# Designing a nanobody against a Streptomyces toxin glutamine deamidase domain

The target was a toxin glutamine deamidase domain-containing protein from an unclassified Streptomyces.

Target sequence: MAGRNPNSVSGADRPLTRAEVSAITGLPWRKVGGLNVIVNNPLQWGPGARGIVGAWPSKGVGHYFNVANIDGKVVFLDFQSGKANPAATRYRHYYLIRTN

Starting nanobody, numbered sequentially rather than by an antibody scheme: DVQLVESGGGLVQPGGSLRLSCAASGDTFGILRMGWYRQAPGKQRELVATITLGGITNYADSVKGRFTISRDNAKNTVYLQMNSLRPEDTAVYYCNAAGLQPYSRKKDYWGQGTLVTVSS

All structures and binding effects here were model predictions, and experiments might show something different.

1. For T52P with K106R, the computed result was much tighter binding than the starting design's. In CDR2, T52 had touched the target's I24, T25 and G26 and hydrogen-bonded to the T25 backbone. P52 kept only a contact with T25, and binder I56 lost target G26. In CDR3, R106 lay against the target's L16 and I24, as lysine had, and added a backbone hydrogen bond to A12. That bond, or a loop stiffened by proline, may have outweighed the losses. Both substitutions were carried forward.

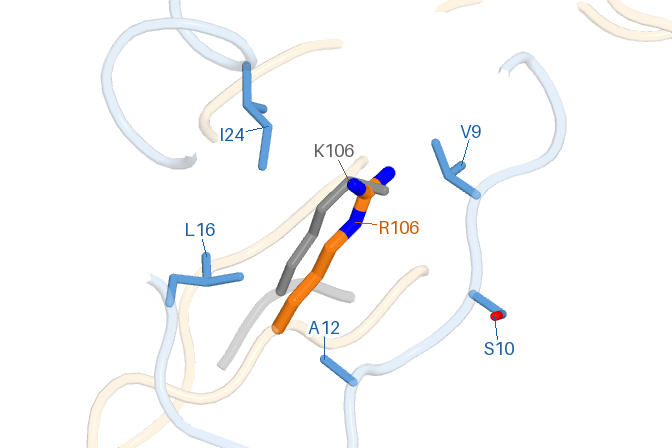
K106R beside target A12, L16 and I24, with the old side chain gray, the new one orange and target residues blue. Only one of the repeated predictions is pictured each time, with dashes for its possible hydrogen bonds; some don't hold up in repeat predictions, and the text doesn't count them.

2. With G54S, L100V, R106F and D108G, predicted engagement of the target waned sharply relative to the best design so far. S54 kept its backbone bond to target T25 and added contacts with G26 and L27. In CDR3, however, V100 only grazed the target's L16 and F79 and left Y64, F106 lacked the bond to A12, and G108 lost S10. The loosened CDR3 was a plausible cause, though no single substitution could be blamed.

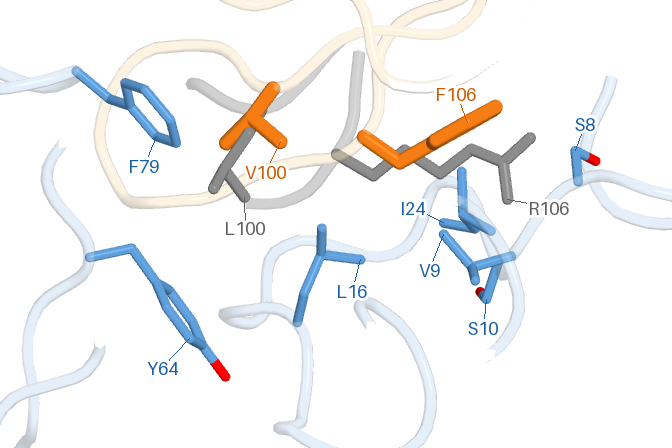
R106F and L100V with target L16, I24, Y64 and F79.

3. On the matter of G54P and S104D, modelled binding suffered badly. G54 had formed a backbone hydrogen bond with target T25. Proline, which has no amide hydrogen and allows few backbone shapes, did not keep it. The nanobody shifted, and its L53 stopped packing against T25. D104 retained serine's contacts with the target's P15, L16 and Y64, so the disturbance in CDR2 seemed the likelier explanation.

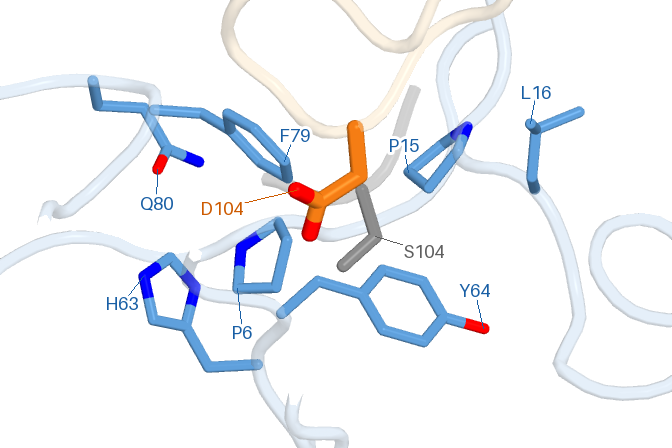
S104D with target P15, L16 and Y64.

4. For the P52I and D108S variant, predicted affinity fell far below that of the best design so far. P52 had rested against target T25, and D108 against target S10. The variant could not be placed reliably on the target, so there were no new contacts to interpret. A bulky, branched isoleucine might have fitted poorly where the compact proline had sat.

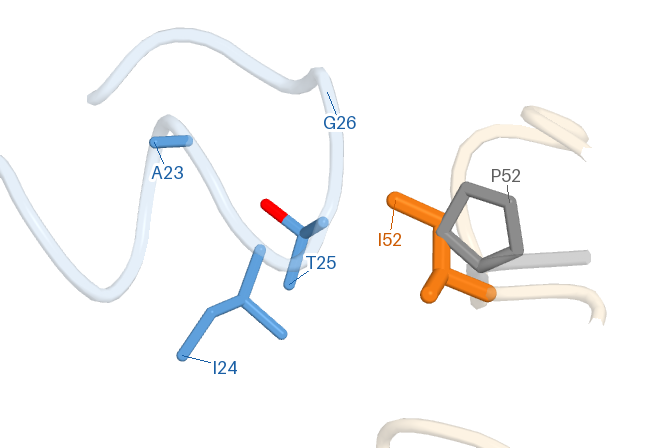
P52I with target I24, T25 and G26.

5. The calculation for L53N with N96M gave weaker binding. N53 preserved the backbone bond to target T25 and the contact with T99, but lost leucine's packing against T25, which a polar amide may have been less suited to provide. Position 96 had no lasting target contact as either residue. Farther away, binder L100 lost the target's L16 and F79.

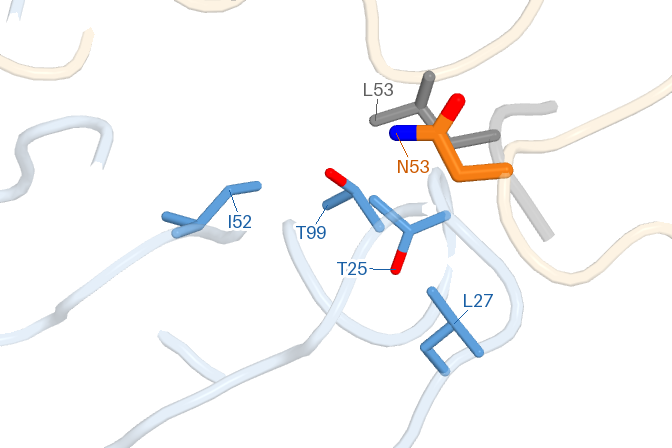
L53N with target T25, L27 and T99.

6. Expected engagement by the R33V, L100V, R105Y and R106T variant dropped steeply, and no dependable pose emerged. The original residues had covered much of the target site: R33 touched I24, L100 touched L16, Y64 and F79, R105 touched D13, and R106 touched A12, L16 and I24. Removing three long, positively charged side chains at once may have been too disruptive.

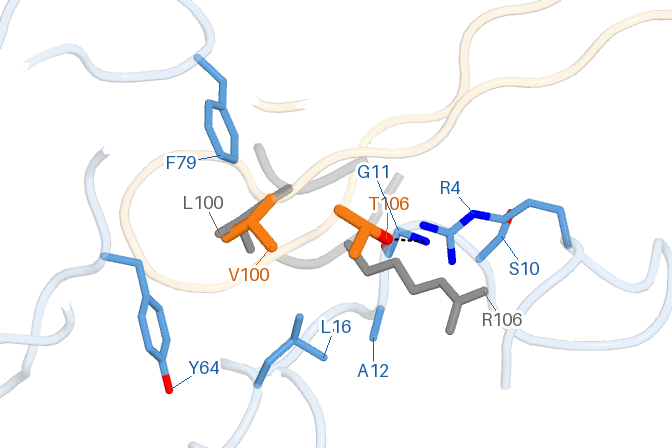
R106T and L100V with target A12, L16, Y64 and F79.

7. With G30Q, L32Y, G54Q and P102G, binding was predicted to suffer greatly. The nanobody adopted a different pose, in which Q30 reached target F79 and Y32 added T99 to leucine's contacts with I24 and T25. Meanwhile, Q54 lost the backbone bond to target T25, and G102 only brushed F79 and Q80, where proline had sat closely. The new CDR1 contacts apparently did not make up for these losses.

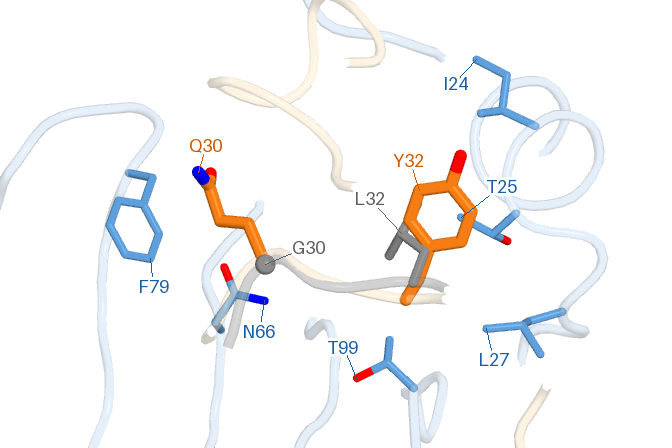
L32Y and G30Q with target I24, T25, F79 and T99, the old binder laid onto the new pose.

8. For the P52E, L100F, P102T and Y103H variant, computed affinity fell a long way, and its position on the target was uncertain. P52 had met the target's T25, L100 its L16, Y64 and F79, and P102 its F79 and Q80, while Y103 had only skimmed P15. A charge beside T25 or a large ring in the hydrophobic patch could each have been costly, but their effects could not be separated.

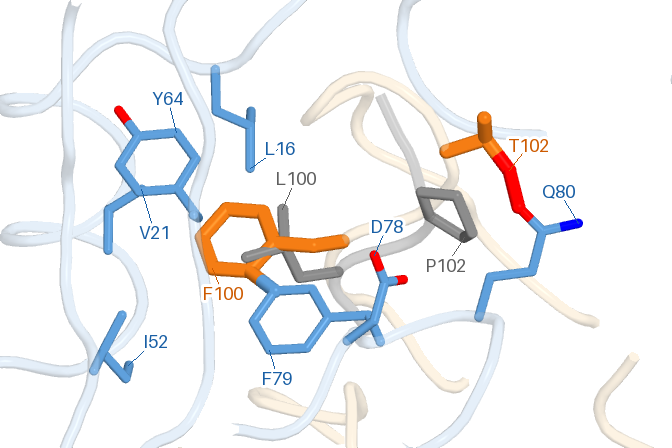
L100F and P102T with target L16, Y64, F79 and Q80.

9. Modelling G30F, P52A, L100I and R105A gave weaker binding. F30 gained a contact with target D78, and A52 still met T25. I100 kept the target's L16 and Y64 but lost F79, while the short A105 no longer packed against D13. Thinner CDR3 contacts may have accounted for the decline, since an aromatic ring beside an aspartate probably offered little in return.

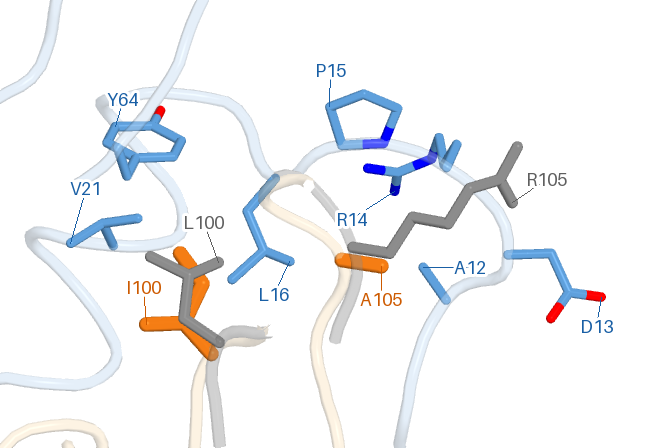
L100I and R105A with target D13, L16 and Y64.

10. Predicted engagement by the G30S and P102Q variant intensified. S30 settled against target F79, which glycine had only grazed, while Q102 kept Q80 and gave up F79. Elsewhere, binder R105 gained a hydrogen bond to the target's A12 backbone and binder W110 reached P6, although L100 lost F79. Removing the proline may have let CDR3 settle differently, but neither substitution was tested alone. This became the best design so far.

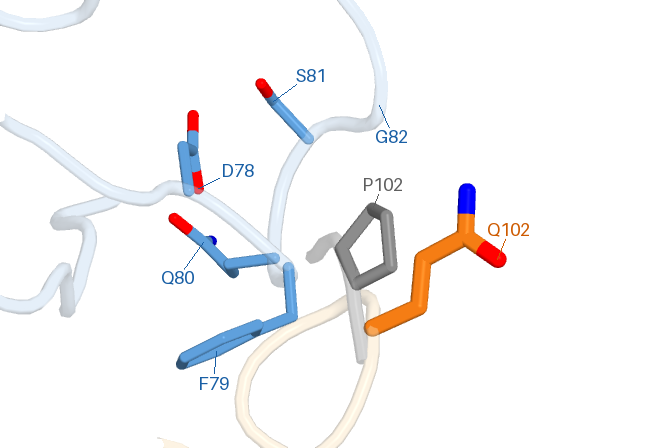
P102Q with target F79 and Q80.

11. As for R106W with D108W, expected binding suffered heavily. W106 touched the target's L16 and I24, whereas arginine in the best design so far touched only L16. W108 reached target N5, where aspartate had only skimmed V9. Binder R33 lost target I24, but the contacts did not explain so large a decline. A bulky side chain could add contacts without giving a better design.

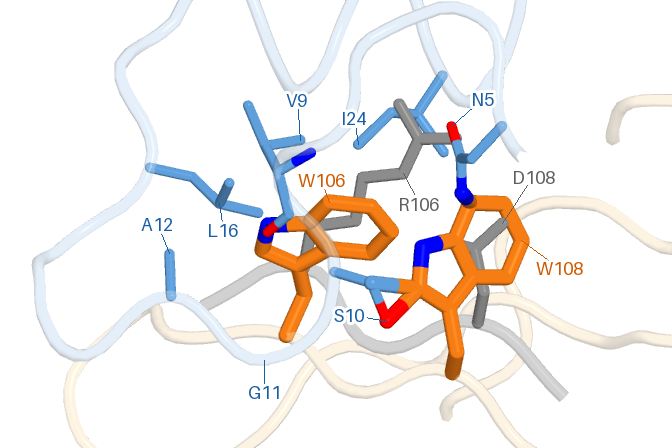
R106W and D108W with target N5, L16 and I24.

12. For the S30D and R33H variant, modelled affinity fell. Both CDR1 positions kept their partners, with D30 against target F79 and H33 against target I24, but binder R105 lost its bond to the A12 backbone. Placing a negative charge beside a phenylalanine ring, or giving up arginine's reach and charge, might have been unfavorable.

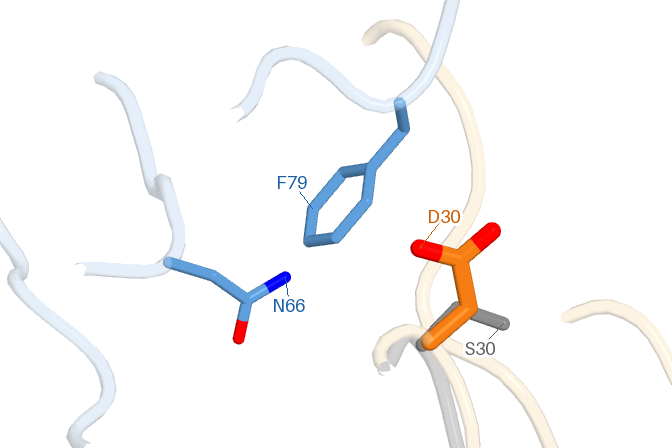
S30D with target N66 and F79.

13. The computed result for S30G with Q101G was essentially unaltered binding. G30 lost serine's contact with target F79, and position 101 remained at the fringe of target Q80. Binder R105 lost its bond to A12 and binder W110 its contact with P6, which suggested that these gains from variant 10 were not essential. The substitutions were not carried forward.

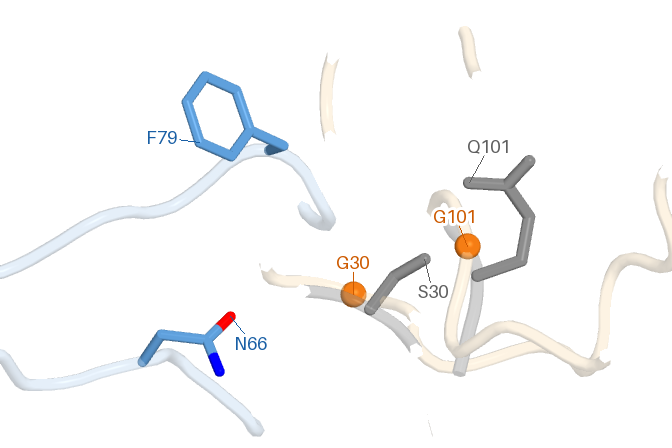
S30G and Q101G with target N66 and F79.

14. With T28S, F29N, L32F and R106L, predicted engagement waned markedly, leaving no trustworthy pose. T28 had only grazed the target's R50, but F29 had packed against R50, L77 and F79, L32 against I24 and T25, and R106 against L16. Three established contact positions changed together, so the result could not show which one mattered.

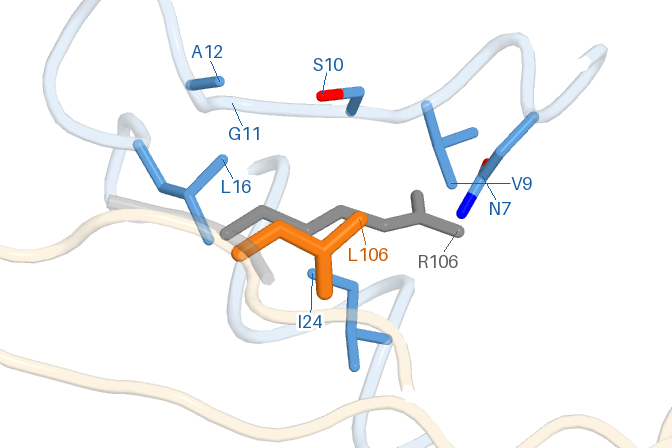
R106L with target A12, L16 and I24.

15. On the matter of F29N, L100V, Q101G and S104H, predicted binding improved, and the pose shifted. N29 traded phenylalanine's packing for a hydrogen bond to target R50 and another, through its backbone, to N66. V100 kept target L16, exchanged Y64 for F79 and made a backbone hydrogen bond to Q80, which G101 only brushed. H104 kept target Y64 and the backbone bond to L16, and gained H63 while losing P15 and serine's bond to Q80. Asparagine plausibly suited the polar R50 and N66, and the smaller CDR3 residues may have eased the shift. All four were carried forward. F29N and L100V had both appeared in much poorer variants, a reminder that a group's outcome did not describe each member.

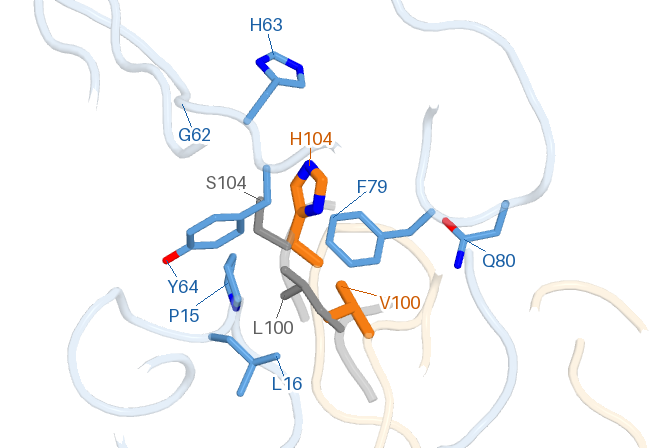
S104H and L100V with target L16, H63, Y64, F79 and Q80.

16. For the G26S and L32D variant, expected affinity fell far below that of the best design so far, and no reliable placement was found. Binder G26 had made no lasting target contact, whereas L32 had packed against the target's I24 and T25. A carboxylate on that largely nonpolar surface would be costly to strip of water, making L32D the likelier cause.

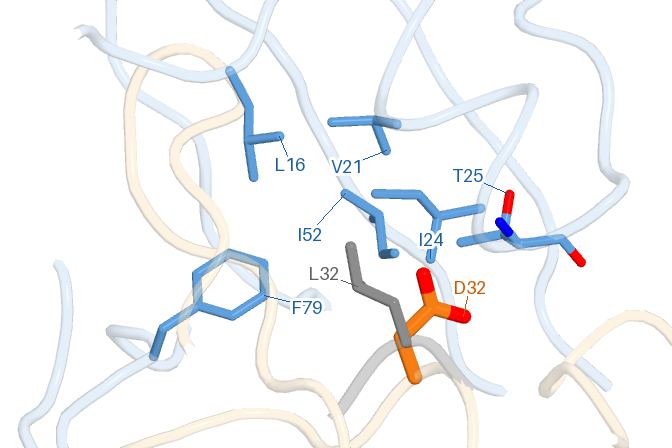
L32D with target I24 and T25, the variant laid onto the earlier design's pose.

17. The prediction for G26Y, D27S, A98F and D108P was much weaker binding. Y26 and P108 stayed clear of the target, S27 lost aspartate's hydrogen bond to target S81, and F98 pressed against target I24. As the pose shifted, binder N29 lost both its hydrogen bonds and S30 exchanged target F79 for a bond to N66. Binder R105 gained a salt bridge to target D13, but R106 came close to the like-charged R14. The broken CDR1 bonds and that repulsion probably outweighed the gains.

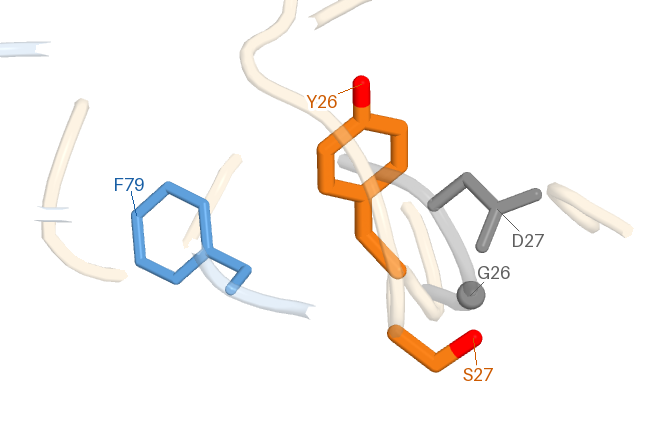
D27S and G26Y with target F79, the old binder laid onto the new pose.

18. Modelled engagement by the L32A and G99S variant waned greatly. A32 still touched the target's I24 and T25, while S99 lost glycine's faint contact with L16. The pose moved, giving binder L53 and V100 new contacts, but N29 lost target N66, S30 lost F79 and R33 lost I24. Leucine's size may have been needed to hold CDR1 in place, although G99S could also have contributed.

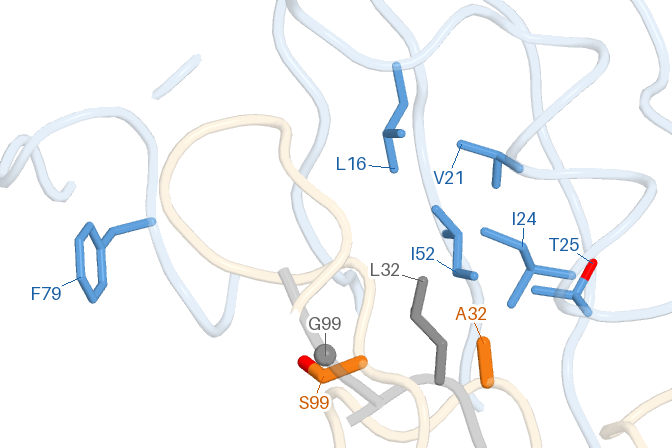
L32A and G99S with target L16, I24 and T25.

19. With R105L and R106V, computed binding suffered severely. L105 still touched the target's D13 and R14 and added P15, but could not reproduce arginine's hydrogen bond to the D13 backbone. V106 kept target L16 and exchanged I24 for V9. Binder H104 gained a bond to the Y64 backbone. The contacts changed little, so the loss of arginine's polar tip and charge may have mattered more than packing.

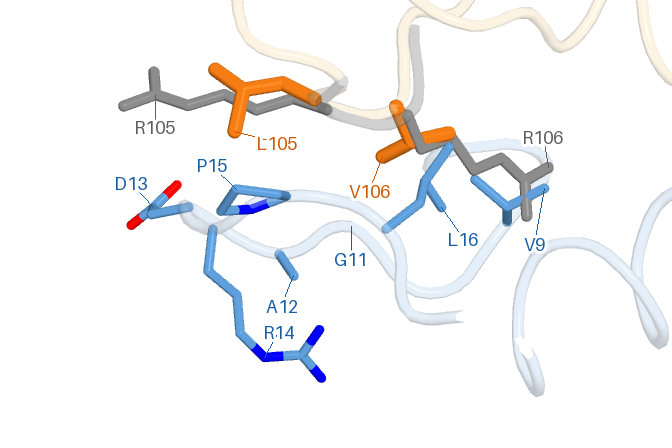
R105L and R106V with target D13, R14, P15 and L16.

The best design overall was variant 15, which carried F29N, G30S, T52P, L100V, Q101G, P102Q, S104H and K106R. It had a confidently modelled interface and was predicted to bind much more tightly than the starting nanobody.

Final sequence: DVQLVESGGGLVQPGGSLRLSCAASGDTNSILRMGWYRQAPGKQRELVATIPLGGITNYADSVKGRFTISRDNAKNTVYLQMNSLRPEDTAVYYCNAAGVGQYHRRKDYWGQGTLVTVSS

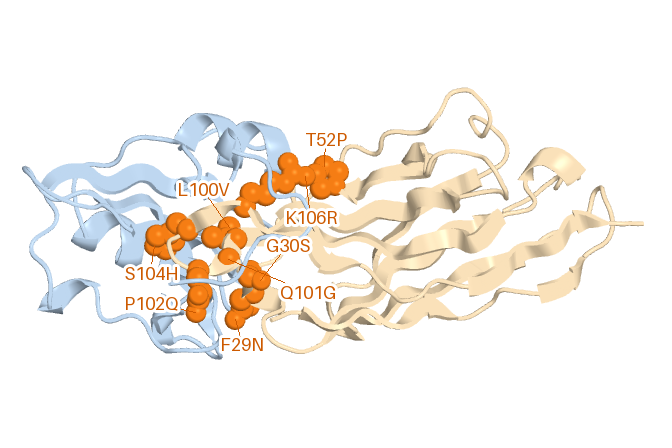
The whole final complex, with the target pale blue, the binder pale orange and side chains that differ from the start as orange spheres.

The predictions favored a binder that combined moderate hydrophobic packing with well-placed hydrogen bonds, although every variant changed several positions, so individual preferences remained inferences. Around the target's I24 and T25, they favored leucine at binder positions 32 and 53, arginine at 33, a compact proline at 52, and glycine at 54 bonded to the T25 backbone. Toward the target's R50, N66 and S81, they favored the hydrogen-bonding N29 and D27. In CDR3, they favored an aliphatic residue at 100 against target L16 and F79, and a residue at 104, finally histidine, that bonded to the L16 backbone and met Y64. Arginines at 105 and 106 reached the target's D13, R14, L16 and I24.

The changes to avoid were those seen only in poorer variants: an aromatic, acidic or very small residue at binder position 32, a side chain at 54, and any tested replacement of P52 or the arginines at 33, 105 and 106. Replacing D108 also never appeared in a better design, despite its scant contact with the target.